The target was an HTH merR-type domain-containing protein, or one domain of it, from an Omnitrophica bacterium.

Target sequence: MNSKEEKIYKIKDIAQELGVSIQTVKNYENLGILPKAKRDEKGWRYYTQEDLIKIKALYKEEIKRI

The binder was an antibody Fv, starting from these sequences: VH: QVQLVQSGAEVKKPGSSVKVSCKASGGSIYAAPFSWVRQAPGQGLEWMGWILSLFDRTNYAQKFQGRVIITADESSNTAYMELNSLKSEDTAVYYCAKVGFYTAVGGDPIITAVLDIWGQGTMVTVSS VL: DIVLTQTPLSLPVSLGDQASISCRSSQSLLYNNGDDNFHWYLQKPGQSPKLLIYKVSSRASGVPDRFSGSGSGTDFTLKISRVEAEDLGVYFCSQVGQPLRVTFGAGTKLELK

The two are predicted to dock like this:
Amino acid sequence: MNSKEEKIYKIKDIAQELGVSIQTVKNYENLGILPKAKRDEKGWRYYTQEDLIKIKALYKEEIKRI
Amino acid sequence: QVQLVQSGAEVKKPGSSVKVSCKASGGSIYAAPFSWVRQAPGQGLEWMGWILSLFDRTNYAQKFQGRVIITADESSNTAYMELNSLKSEDTAVYYCAKVGFYTAVGGDPIITAVLDIWGQGTMVTVSS
Amino acid sequence: DIVLTQTPLSLPVSLGDQASISCRSSQSLLYNNGDDNFHWYLQKPGQSPKLLIYKVSSRASGVPDRFSGSGSGTDFTLKISRVEAEDLGVYFCSQVGQPLRVTFGAGTKLELK
């Protein structure tokens, strides 16, 4: 089912998927619109596929470029 | 595009509760953060809290922590604000507002949040 | 918590006057990346508040260019070059914190002499 094949994303993967900078993803977290990212054993942010899907939905629906 | 229509005026006794609704059209209550702001007669604006259902997140102003409950129902596209243990000081117009997010073209790493779409307001009067 | 102090609280004007409203923050609103999360709202009589200026100086959709915002850090100003009747109402400054928390100034009532 969802054994060792569950994809784990890093902040750079989120940034690339949205087409924004890493700092922009951090700013979303700092504003509190994204929850605090999960942290691995080394303290690096990581995201699940479910996280990515939700982040893309928020970006499409609410975040505008001028 | 997004429009917010709130429930009607209410008159309440001290000690009771009120639940105000805010129905969205032209946009999703689930994927957008929504805030509640009140205004006592002749007074300024007071932020109460917000909800983002997409991430199961709520945040309340310290003044209202423990008395306010902000919820949303995806199927009816409606947000709610419930205020418990009402006092005469809670007499106010209660607004829902959609939180909008803006960033500059070209990937400006800095974004801002605003209350860009407001409901019409709901008068809640608390009197004995 | 951040406190926003508006001055004046009441600003009587004649139509065609220039108007200026100040807002001072108890703490700098510059984040480490140099942005101010500072905004202005207008509430006309009998209406809900509406976004007027966001990010210090950017006009919201439909806001005429006679409105201009300026400032940085702790001191912010809203100016109206020529007041029109439709500009009357209460102006609120606002800031957004991290995590998202909203604070408003007490408001400035722009009214006819």
């Amino acid at each position: 089912m969802n054994s060792k094949e569950e994809k784990i994303y890093k902040i750079k993967d989120i940034a690339q998927e949205l087409g924004v900078s890493i700092q922009t993803v951090k700013n979303y977290e700092n504003l509190g619109i994204l929850p605090k990212a999960k942290r691995d054993e080394k303290g690096w942010r990581y995201y699940t596929q479910e996280d990515l899907i939700k982040i893309k939905a928020l970006y499409k629906e609410e975040i505008k470029r001028i | 595009q997004v429009q917010l229509v709130q429930s009607g005026a209410e008159v309440k006794k001290p000690g009771s509760s009120v639940k105000v609704s805010c129905k969205a059209s032209g946009g999703s209550i689930y994927a957008a953060p929504f805030s509640w702001v009140r205004q006592a007669p002749g007074q300024g604006l007071e932020w109460m809290g917000w909800i983002l259902s997409l991430f199961d997140r709520t945040n309340y102003a310290q003044k209202f922590q423990g008395r306010v409950i902000i919820t949303a129902d995806e199927s009816s596209n409606t947000a709610y604000m419930e205020l418990n243990s009402l006092k005469s000081e809670d007499t106010a117009v209660y607004y829902c507002a959609k939180v909008g997010f803006y960033t500059a073209v070209g990937g400006d790493p800095i974004i801002t949040a605003v209350l860009d779409i407001w409901g019409q307001g709901t008068m809640v009067t608390v009197s004995s | 918590d951040i406190v926003l102090t508006q001055t004046p609280l009441s600003l009587p004007v004649s139509l065609g006057d220039q108007a200026s409203i100040s807002c001072r923050s108890s703490q700098s609103l510059l984040y480490n990346n140099g942005d101010d999360n500072f905004h202005w709202y207008l509430q006309k009589p009998g209406q809900s508040p509406k976004l007027l200026i966001y990010k210090v100086s950017s006009r919201a959709s439909g806001v005429p260019d006679r409105f201009s915002g300026s400032g940085s850090g702790t001191d912010f100003t809203l100016k109206i070059s020529r007041v029109e009747a439709e500009d009357l109402g209460v102006y609120f400054c606002s800031q957004v914190g991290q995590p998202l928390r909203v604070t408003f100034g007490a408001g400035t009532k722009l009214e006819l002499k």

The site joined a helix and loop around Y28 to P35, a helix bearing K54, L58 and E62, and a terminal strand from K64 to I66. It offered hydrophobic side chains, charged groups and backbone for hydrogen bonding. Binder residues carry the prefixes H: (heavy) and L: (light) and are numbered sequentially along each chain; unprefixed residues are the target's.

All structures and binding effects here were computed, so they are plausible guesses and not measurements. Each trial was compared with the template, the best design up to that point.

## Trial 1

H:A31H + H:F101D replaced a CDR-H1 alanine that grazed L58, E61 and E62, and a CDR-H3 phenylalanine that lay against I33 and I63 and paired its backbone with K64. The variant underperformed in silico and could not be placed reliably. Burying a carboxylate between isoleucines would be costly, though the histidine may also have contributed.

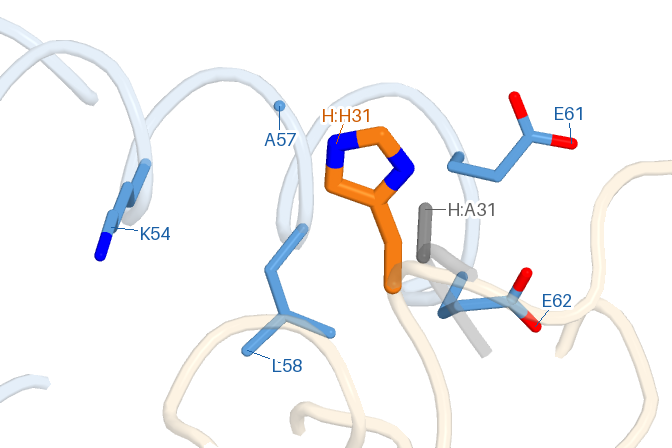
H:A31H near L58, E61 and E62, overlaid on the template's pose, with the old side chain gray, the new one orange and target residues blue. Dashes in these pictures mark polar contacts in a single prediction; only those that persist from model to model count as bonds in the text.

## Trial 2

H:K98Q + H:F101S + H:D108L altered CDR-H3, where H:K98 formed a salt bridge with E62, H:F101 covered I33 and I63, and H:D108 brushed T24. The predicted effect was strongly negative. No dependable pose emerged, plausibly because a charge pair and a hydrophobic contact were removed together.

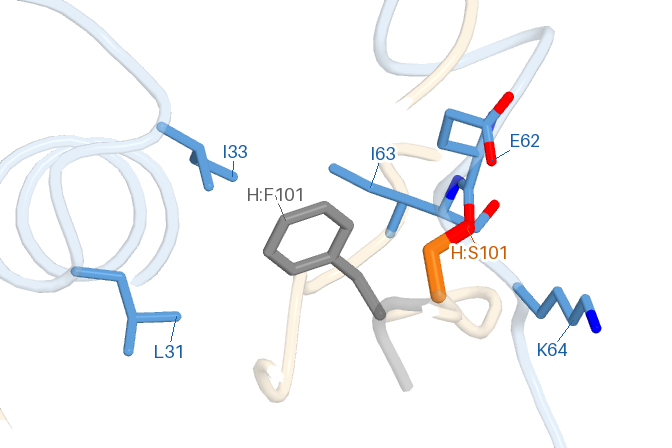
H:F101S near I33, I63 and K64, overlaid on the template's pose.

## Trial 3

In H:R57N + L:D35L, the CDR-H2 arginine had touched G32 and P35 and hydrogen-bonded to the backbone of G32 and L34; the CDR-L1 aspartate had no stable contact. The pair was predicted to bind better and became the template. H:N57 retained the bond to G32, L:L35 stayed off the target, and H:T103 lost its backbone bonds to K64 and I66. These contacts did not explain the gain.

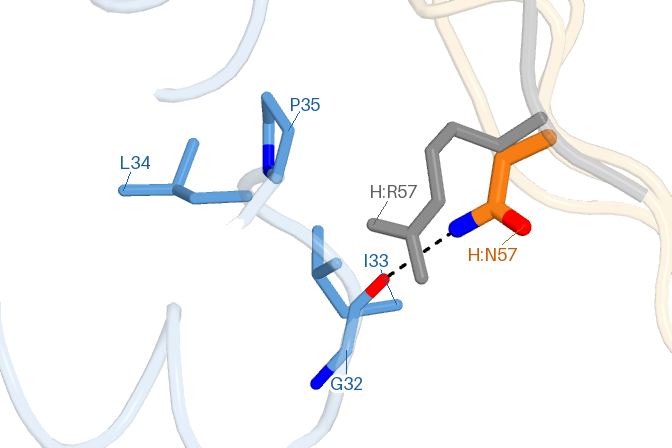
H:R57N beside G32, I33, L34 and P35.

## Trial 4

H:A32N + H:F55L changed a CDR-H1 alanine resting on E62 and a CDR-H2 ring set among L34, P35, K54 and I55. This design was predicted to bind more weakly. Its pose shifted, leaving H:N32 without a partner and H:L55 against Y28, I33 and Y59. Either mutation could have unsettled the original fit.

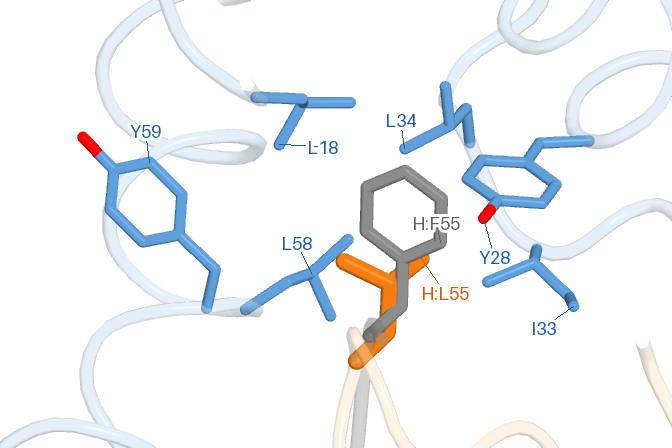
H:F55L near Y28, I33 and Y59, with the old binder overlaid on the new pose.

## Trial 5

H:K98F + L:S61E + L:P99D replaced the partner of E62, a CDR-L2 serine without target contacts, and a CDR-L3 proline skimming N30, L31 and G32. The combination was expected to reduce affinity sharply, and its placement was uncertain. Phenylalanine cannot balance the charge of E62, and the added acids may have compounded that loss.

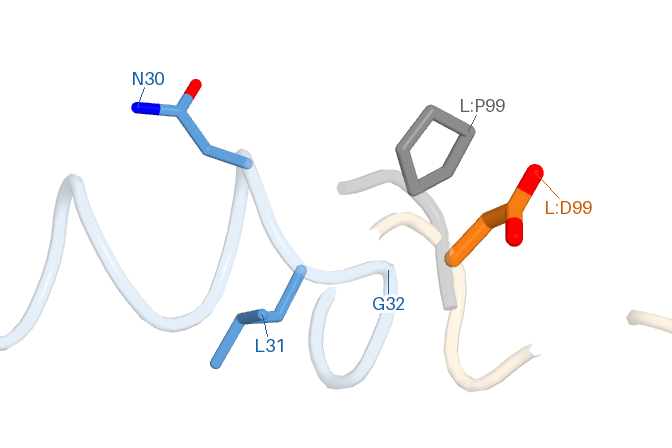
L:P99D beside N30, L31 and G32.

## Trial 6

H:N57Y + H:F101W + H:Y102F changed residues that contacted G32, I33 and R65, respectively. The variant was predicted to bind far worse, with no trustworthy pose. Larger side chains at H:57 and H:101 may have crowded the target's loop, but the loss of the H:Y102 hydroxyl could not be judged separately.

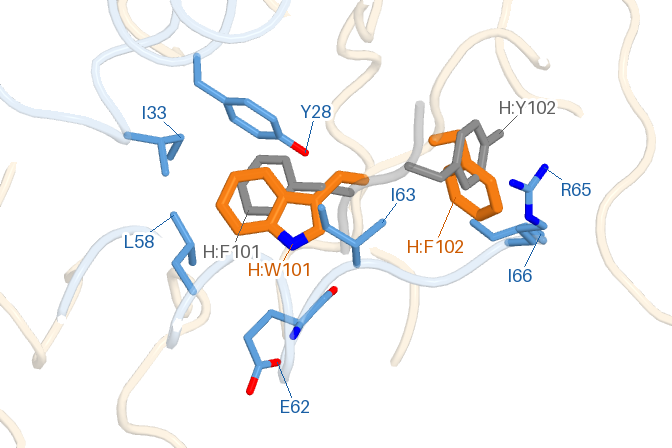
H:F101W and H:Y102F near I33, I63, R65 and I66, overlaid on the template's pose.

## Trial 7

H:P33A + H:D116E replaced a CDR-H1 proline that just reached I33 and a CDR-H3 aspartate that, in this template, had no stable contact. The design outperformed the template in silico and replaced it.

H:A33 stayed clear of the target, while H:E116 formed a salt bridge with K64. H:T103 regained its backbone bond to K64, H:W50 met G32, and H:L52 met L58. Aspartate had bridged to K64 in the starting design, so the longer glutamate perhaps made that pairing easier to maintain; the alanine's share remained unknown.

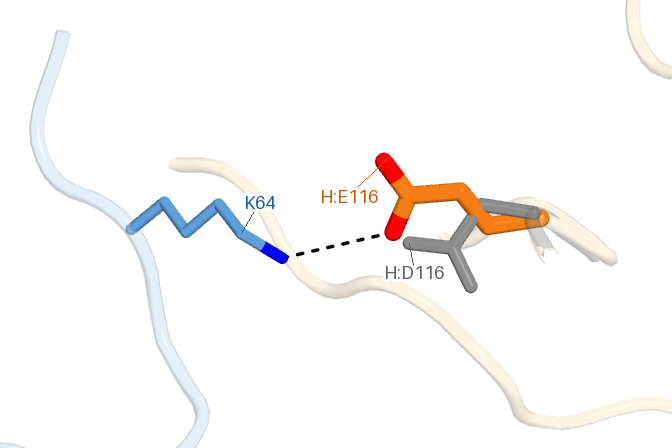
H:D116E beside K64, with the old binder overlaid on the new pose.

## Trial 8

H:Y102L + H:I111L + H:E116K altered CDR-H3 residues that lay along K64 and I66, nestled against Y28, I33 and I63, and bridged to K64, respectively. The predicted effect was negative. H:L102 and H:K116 disengaged, and H:L111 traded I63 for L31. The backbone bonds from H:F101 and H:T103 to the strand vanished, suggesting that strand pairing relied on support from nearby side chains.

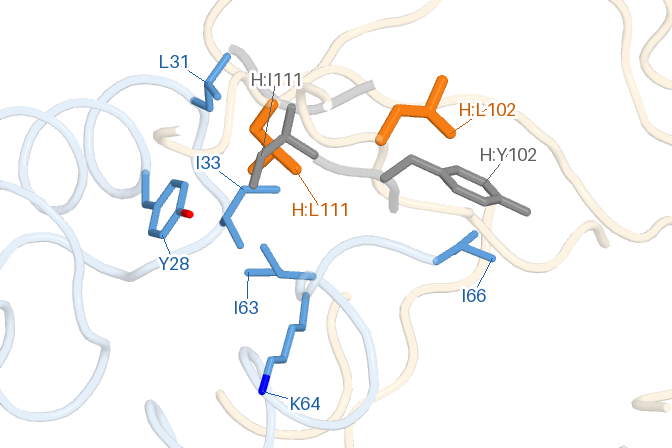
H:I111L and H:Y102L with Y28, L31, I33, I63, K64 and I66.

## Trial 9

Before H:L52W + H:P109N + H:I111R, the CDR-H2 leucine touched I33 and L58, the CDR-H3 proline's backbone bonded to N27, and H:I111 met Y28, I33 and I63. The variant underperformed badly in silico. H:W52 kept the leucine's partners and H:N109 bonded to T24 and N27, but H:R111 made no lasting contact and L:L100 no longer packed against L31. A charged side chain probably suited the hydrophobic patch poorly, even though H:I110 moved onto Y28 and I33.

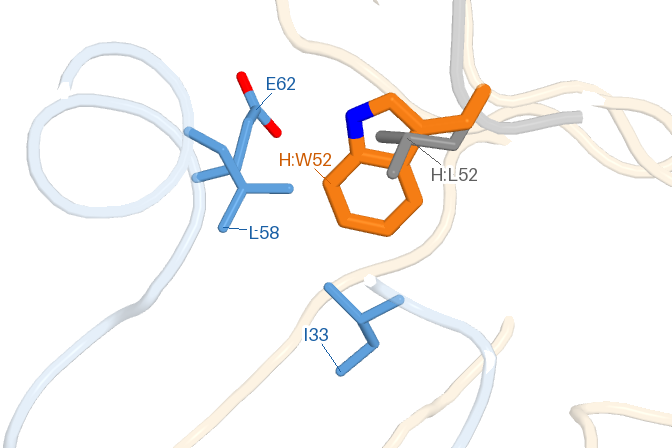
H:L52W near I33, L58 and E62.

## Trial 10

H:F55L + H:I111V shrank the ring contacting L34, P35, K54 and I55 and the isoleucine contacting Y28, I33 and I63. The pair was predicted to bind much more weakly. H:L55 gained I33 but lost I55, and H:V111 reached only Y28 and L31. Both remained hydrophobic, so size and shape were the likely problem.

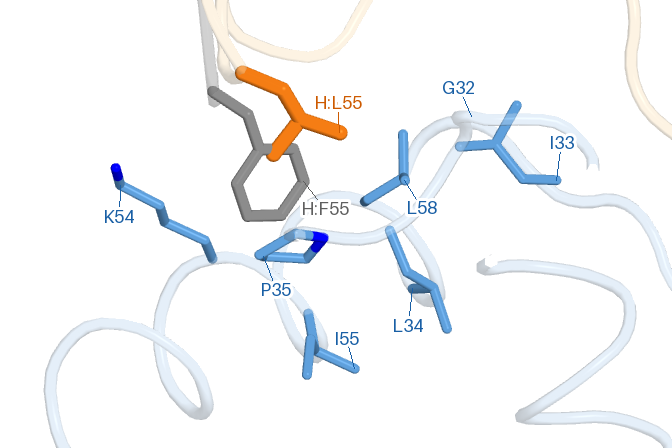
H:F55L among I33, L34, P35, K54 and I55.

## Trial 11

H:F55M + H:F101Y modified the ring beside L34, P35, K54 and I55 and the ring on I33 and I63. These mutations were expected to reduce affinity. H:Y101 preserved the old contacts, whereas H:M55 exchanged I55 for L58, and L:L100 lost its backbone bond to L31. Flexible methionine may have filled the space less well than a flat ring, although a cost from the new hydroxyl was also possible.

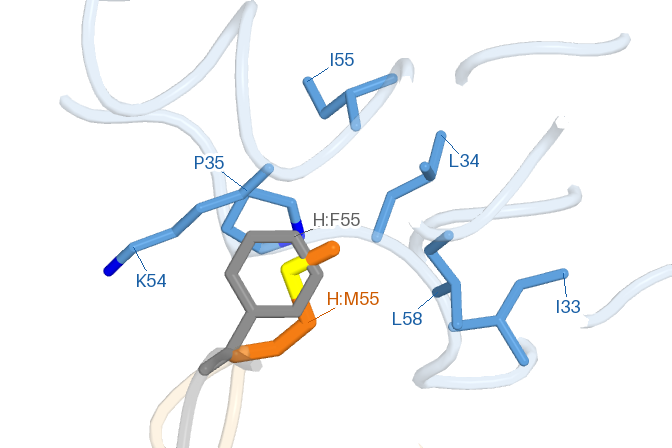
H:F55M among L34, P35, K54, I55 and L58.

## Trial 12

H:L54I + H:N57T + H:P109S changed a CDR-H2 leucine on K54 and L58, the asparagine bonded to G32, and the proline whose backbone bonded to N27. The set was expected to enhance affinity and was carried forward. H:I54 kept only K54, and H:T57 merely grazed G32. H:S109 preserved the N27 bond and also rested on T24. Releasing the proline's constraint may have helped the loop settle, but no mutation was isolated.

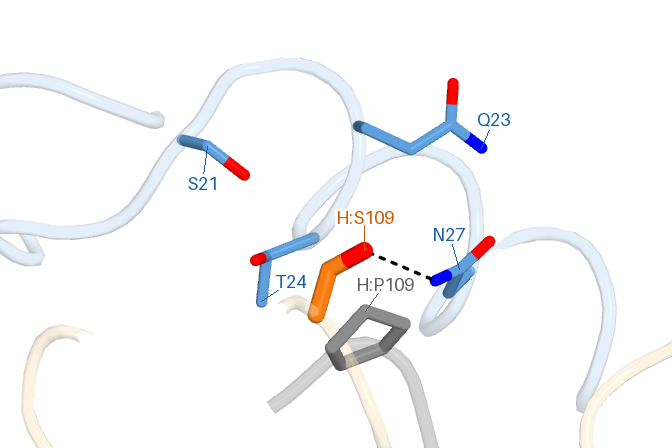
H:P109S near S21, Q23, T24 and N27.

## Trial 13

H:F55L + H:G100Y replaced the ring, now touching I33, L34, P35, K54 and I55, and a CDR-H3 glycine with no stable contact. Binding was predicted to be far worse. H:L55 left K54 and I55 for L58, and H:Y100 leaned on K64. H:S109 lost N27, L:Q98 lost N30, and H:W50 lost G32. Bulk in place of glycine may have distorted CDR-H3.

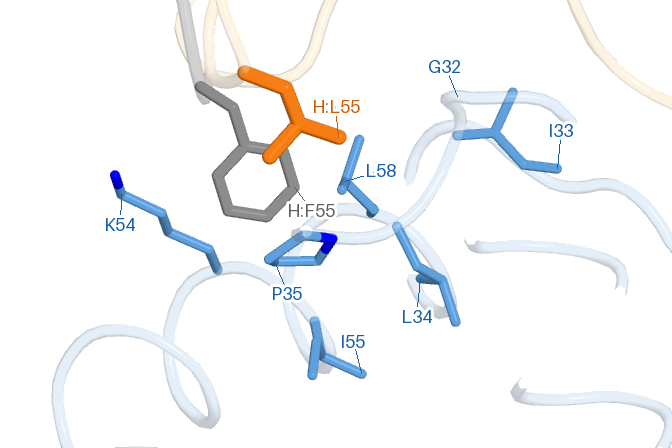
H:F55L with I33, L34, P35, K54, I55 and L58.

## Trial 14

H:G100Y + H:D108P changed CDR-H3 residues that both lacked persistent target contacts. The predicted effect was markedly negative. H:Y100 met K64 and H:P108 found no partner, while the contacts of H:S109 with N27 and L:Q98 with N30 broke again. Both mutations restrict backbone freedom, so a changed loop shape was a plausible cause.

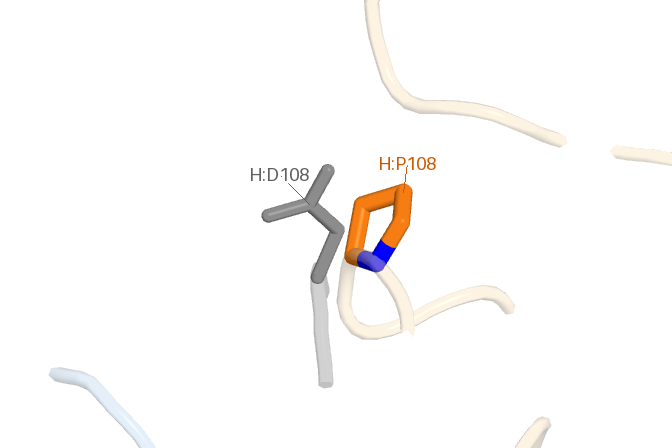
H:D108P, with no target residue close enough to be drawn.

## Trial 15

H:G100Y + H:I111V replaced the same glycine and the isoleucine now lying against Y28, L31 and I63. The design underperformed by a wide margin in silico. H:Y100 touched K64, H:V111 exchanged I63 for I33, and the H:S109 bond to N27 disappeared. A new backbone bond between H:F101 and E62 suggested an unhelpful rearrangement along the strand.

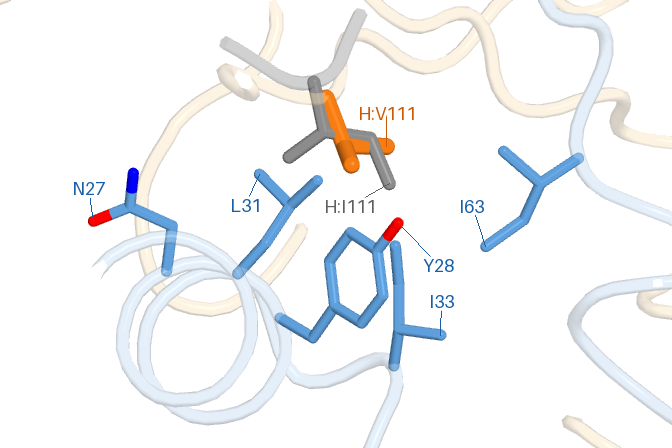
H:I111V near Y28, L31, I33 and I63.

## Trial 16

H:F55L + H:A104D + L:N32S changed the ring spanning I33 to P35, K54 and I55, a CDR-H3 alanine grazing I66, and a CDR-L1 asparagine without contacts. The variant was predicted to bind far more weakly. H:L55 lost I55 and gained L58, H:W50 left G32, and L:S32 remained unengaged. H:D104 only brushed R65 and I66, perhaps paying to shed water without gaining a salt bridge.

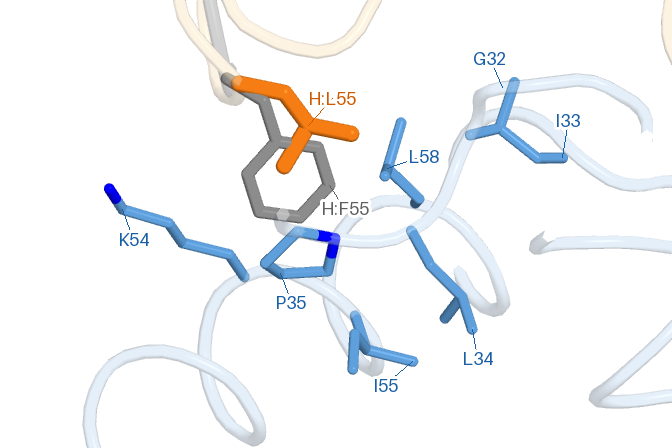
H:F55L beside I33, L34, P35, K54, I55 and L58.

## Trial 17

H:F34P + H:G100Y + H:I111V altered a CDR-H1 phenylalanine and the glycine, neither in stable contact with the target, along with the isoleucine on Y28, L31 and I63. A large reduction in affinity was expected. H:Y100 and H:V111 behaved as in trial 15, H:P34 made no contact, and H:W50 lost G32. Since the other mutations had already fared very poorly without it, the proline's effect was unclear.

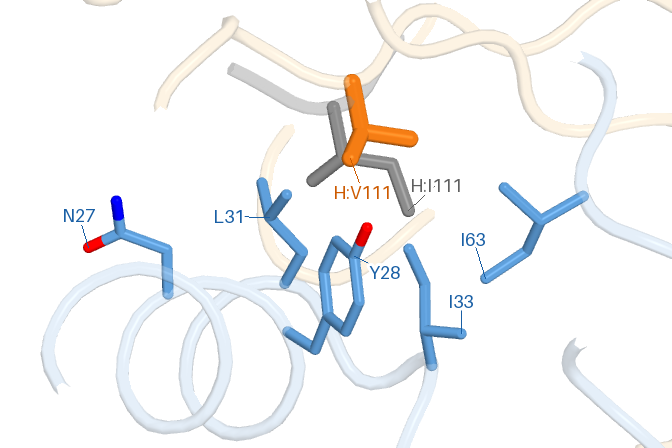
H:I111V with N27, Y28, L31, I33 and I63.

## Trial 18

H:F55L + H:D108P replaced the ring on I33, L34, P35, K54 and I55 and the unengaged aspartate. The pair was predicted to bind worse. H:L55 again traded I55 for L58, H:P108 touched nothing consistently, and H:W50 lost G32. New hydrogen bonds from H:S109 to S21 and T24 apparently could not make up for the altered packing.

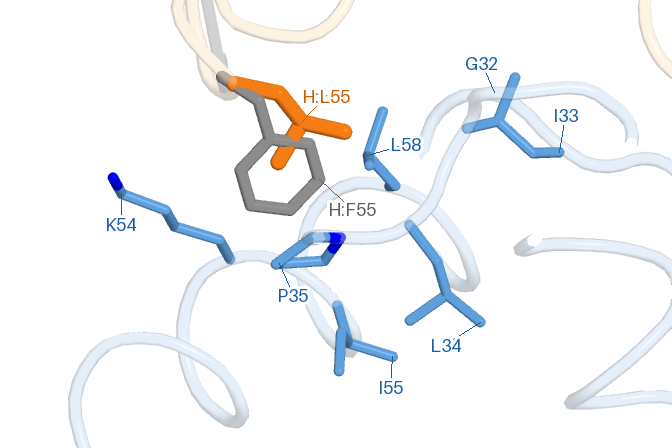
H:F55L near L34, P35, K54, I55 and L58.

## The resulting design and its lessons

The best design came from trial 12 and carried H:P33A + H:L54I + H:N57T + H:P109S + H:D116E + L:D35L. It was predicted to bind far better than the starting design, with moderate confidence in the modelled interface.

Final sequences: VH: QVQLVQSGAEVKKPGSSVKVSCKASGGSIYAAAFSWVRQAPGQGLEWMGWILSIFDTTNYAQKFQGRVIITADESSNTAYMELNSLKSEDTAVYYCAKVGFYTAVGGDSIITAVLEIWGQGTMVTVSS VL: DIVLTQTPLSLPVSLGDQASISCRSSQSLLYNNGLDNFHWYLQKPGQSPKLLIYKVSSRASGVPDRFSGSGSGTDFTLKISRVEAEDLGVYFCSQVGQPLRVTFGAGTKLELK

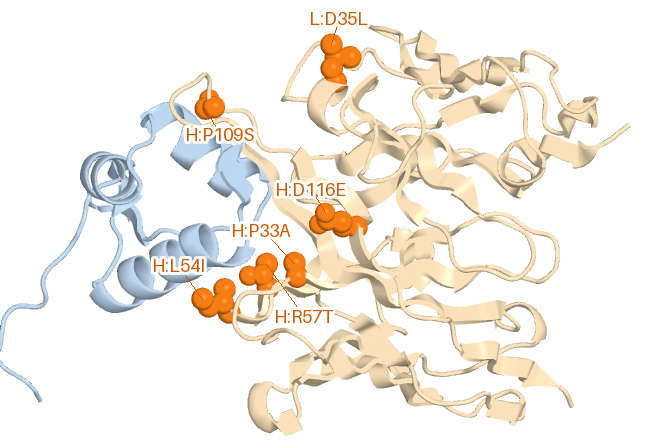
The whole final complex, with the target pale blue, the binder pale orange and side chains that differ from the start as orange spheres.

Because mutations always came in groups, preferences at single positions were inferences. The predictions favored a hydrophobic center with phenylalanine at H:55 reaching I55, phenylalanine at H:101 over L31, I33 and I63, and isoleucine at H:111 against Y28, L31 and I63. Every variant that changed one of these underperformed in silico. H:W50 and H:L52 added cover over I33, and L:L100 held L31.

Around that center, the predictions favored backbone pairing of H:F101 and H:T103 with the terminal strand, tyrosine at H:102 along K64 and I66, and complementary charges: lysine at H:98 for E62 and glutamate at H:116 for K64. Small polar residues suited the rim at H:57 and H:109. They argued against charge in the hydrophobic center, smaller side chains at H:55 or H:111, loss of either salt bridge, and tyrosine in place of H:G100, even though it added a contact.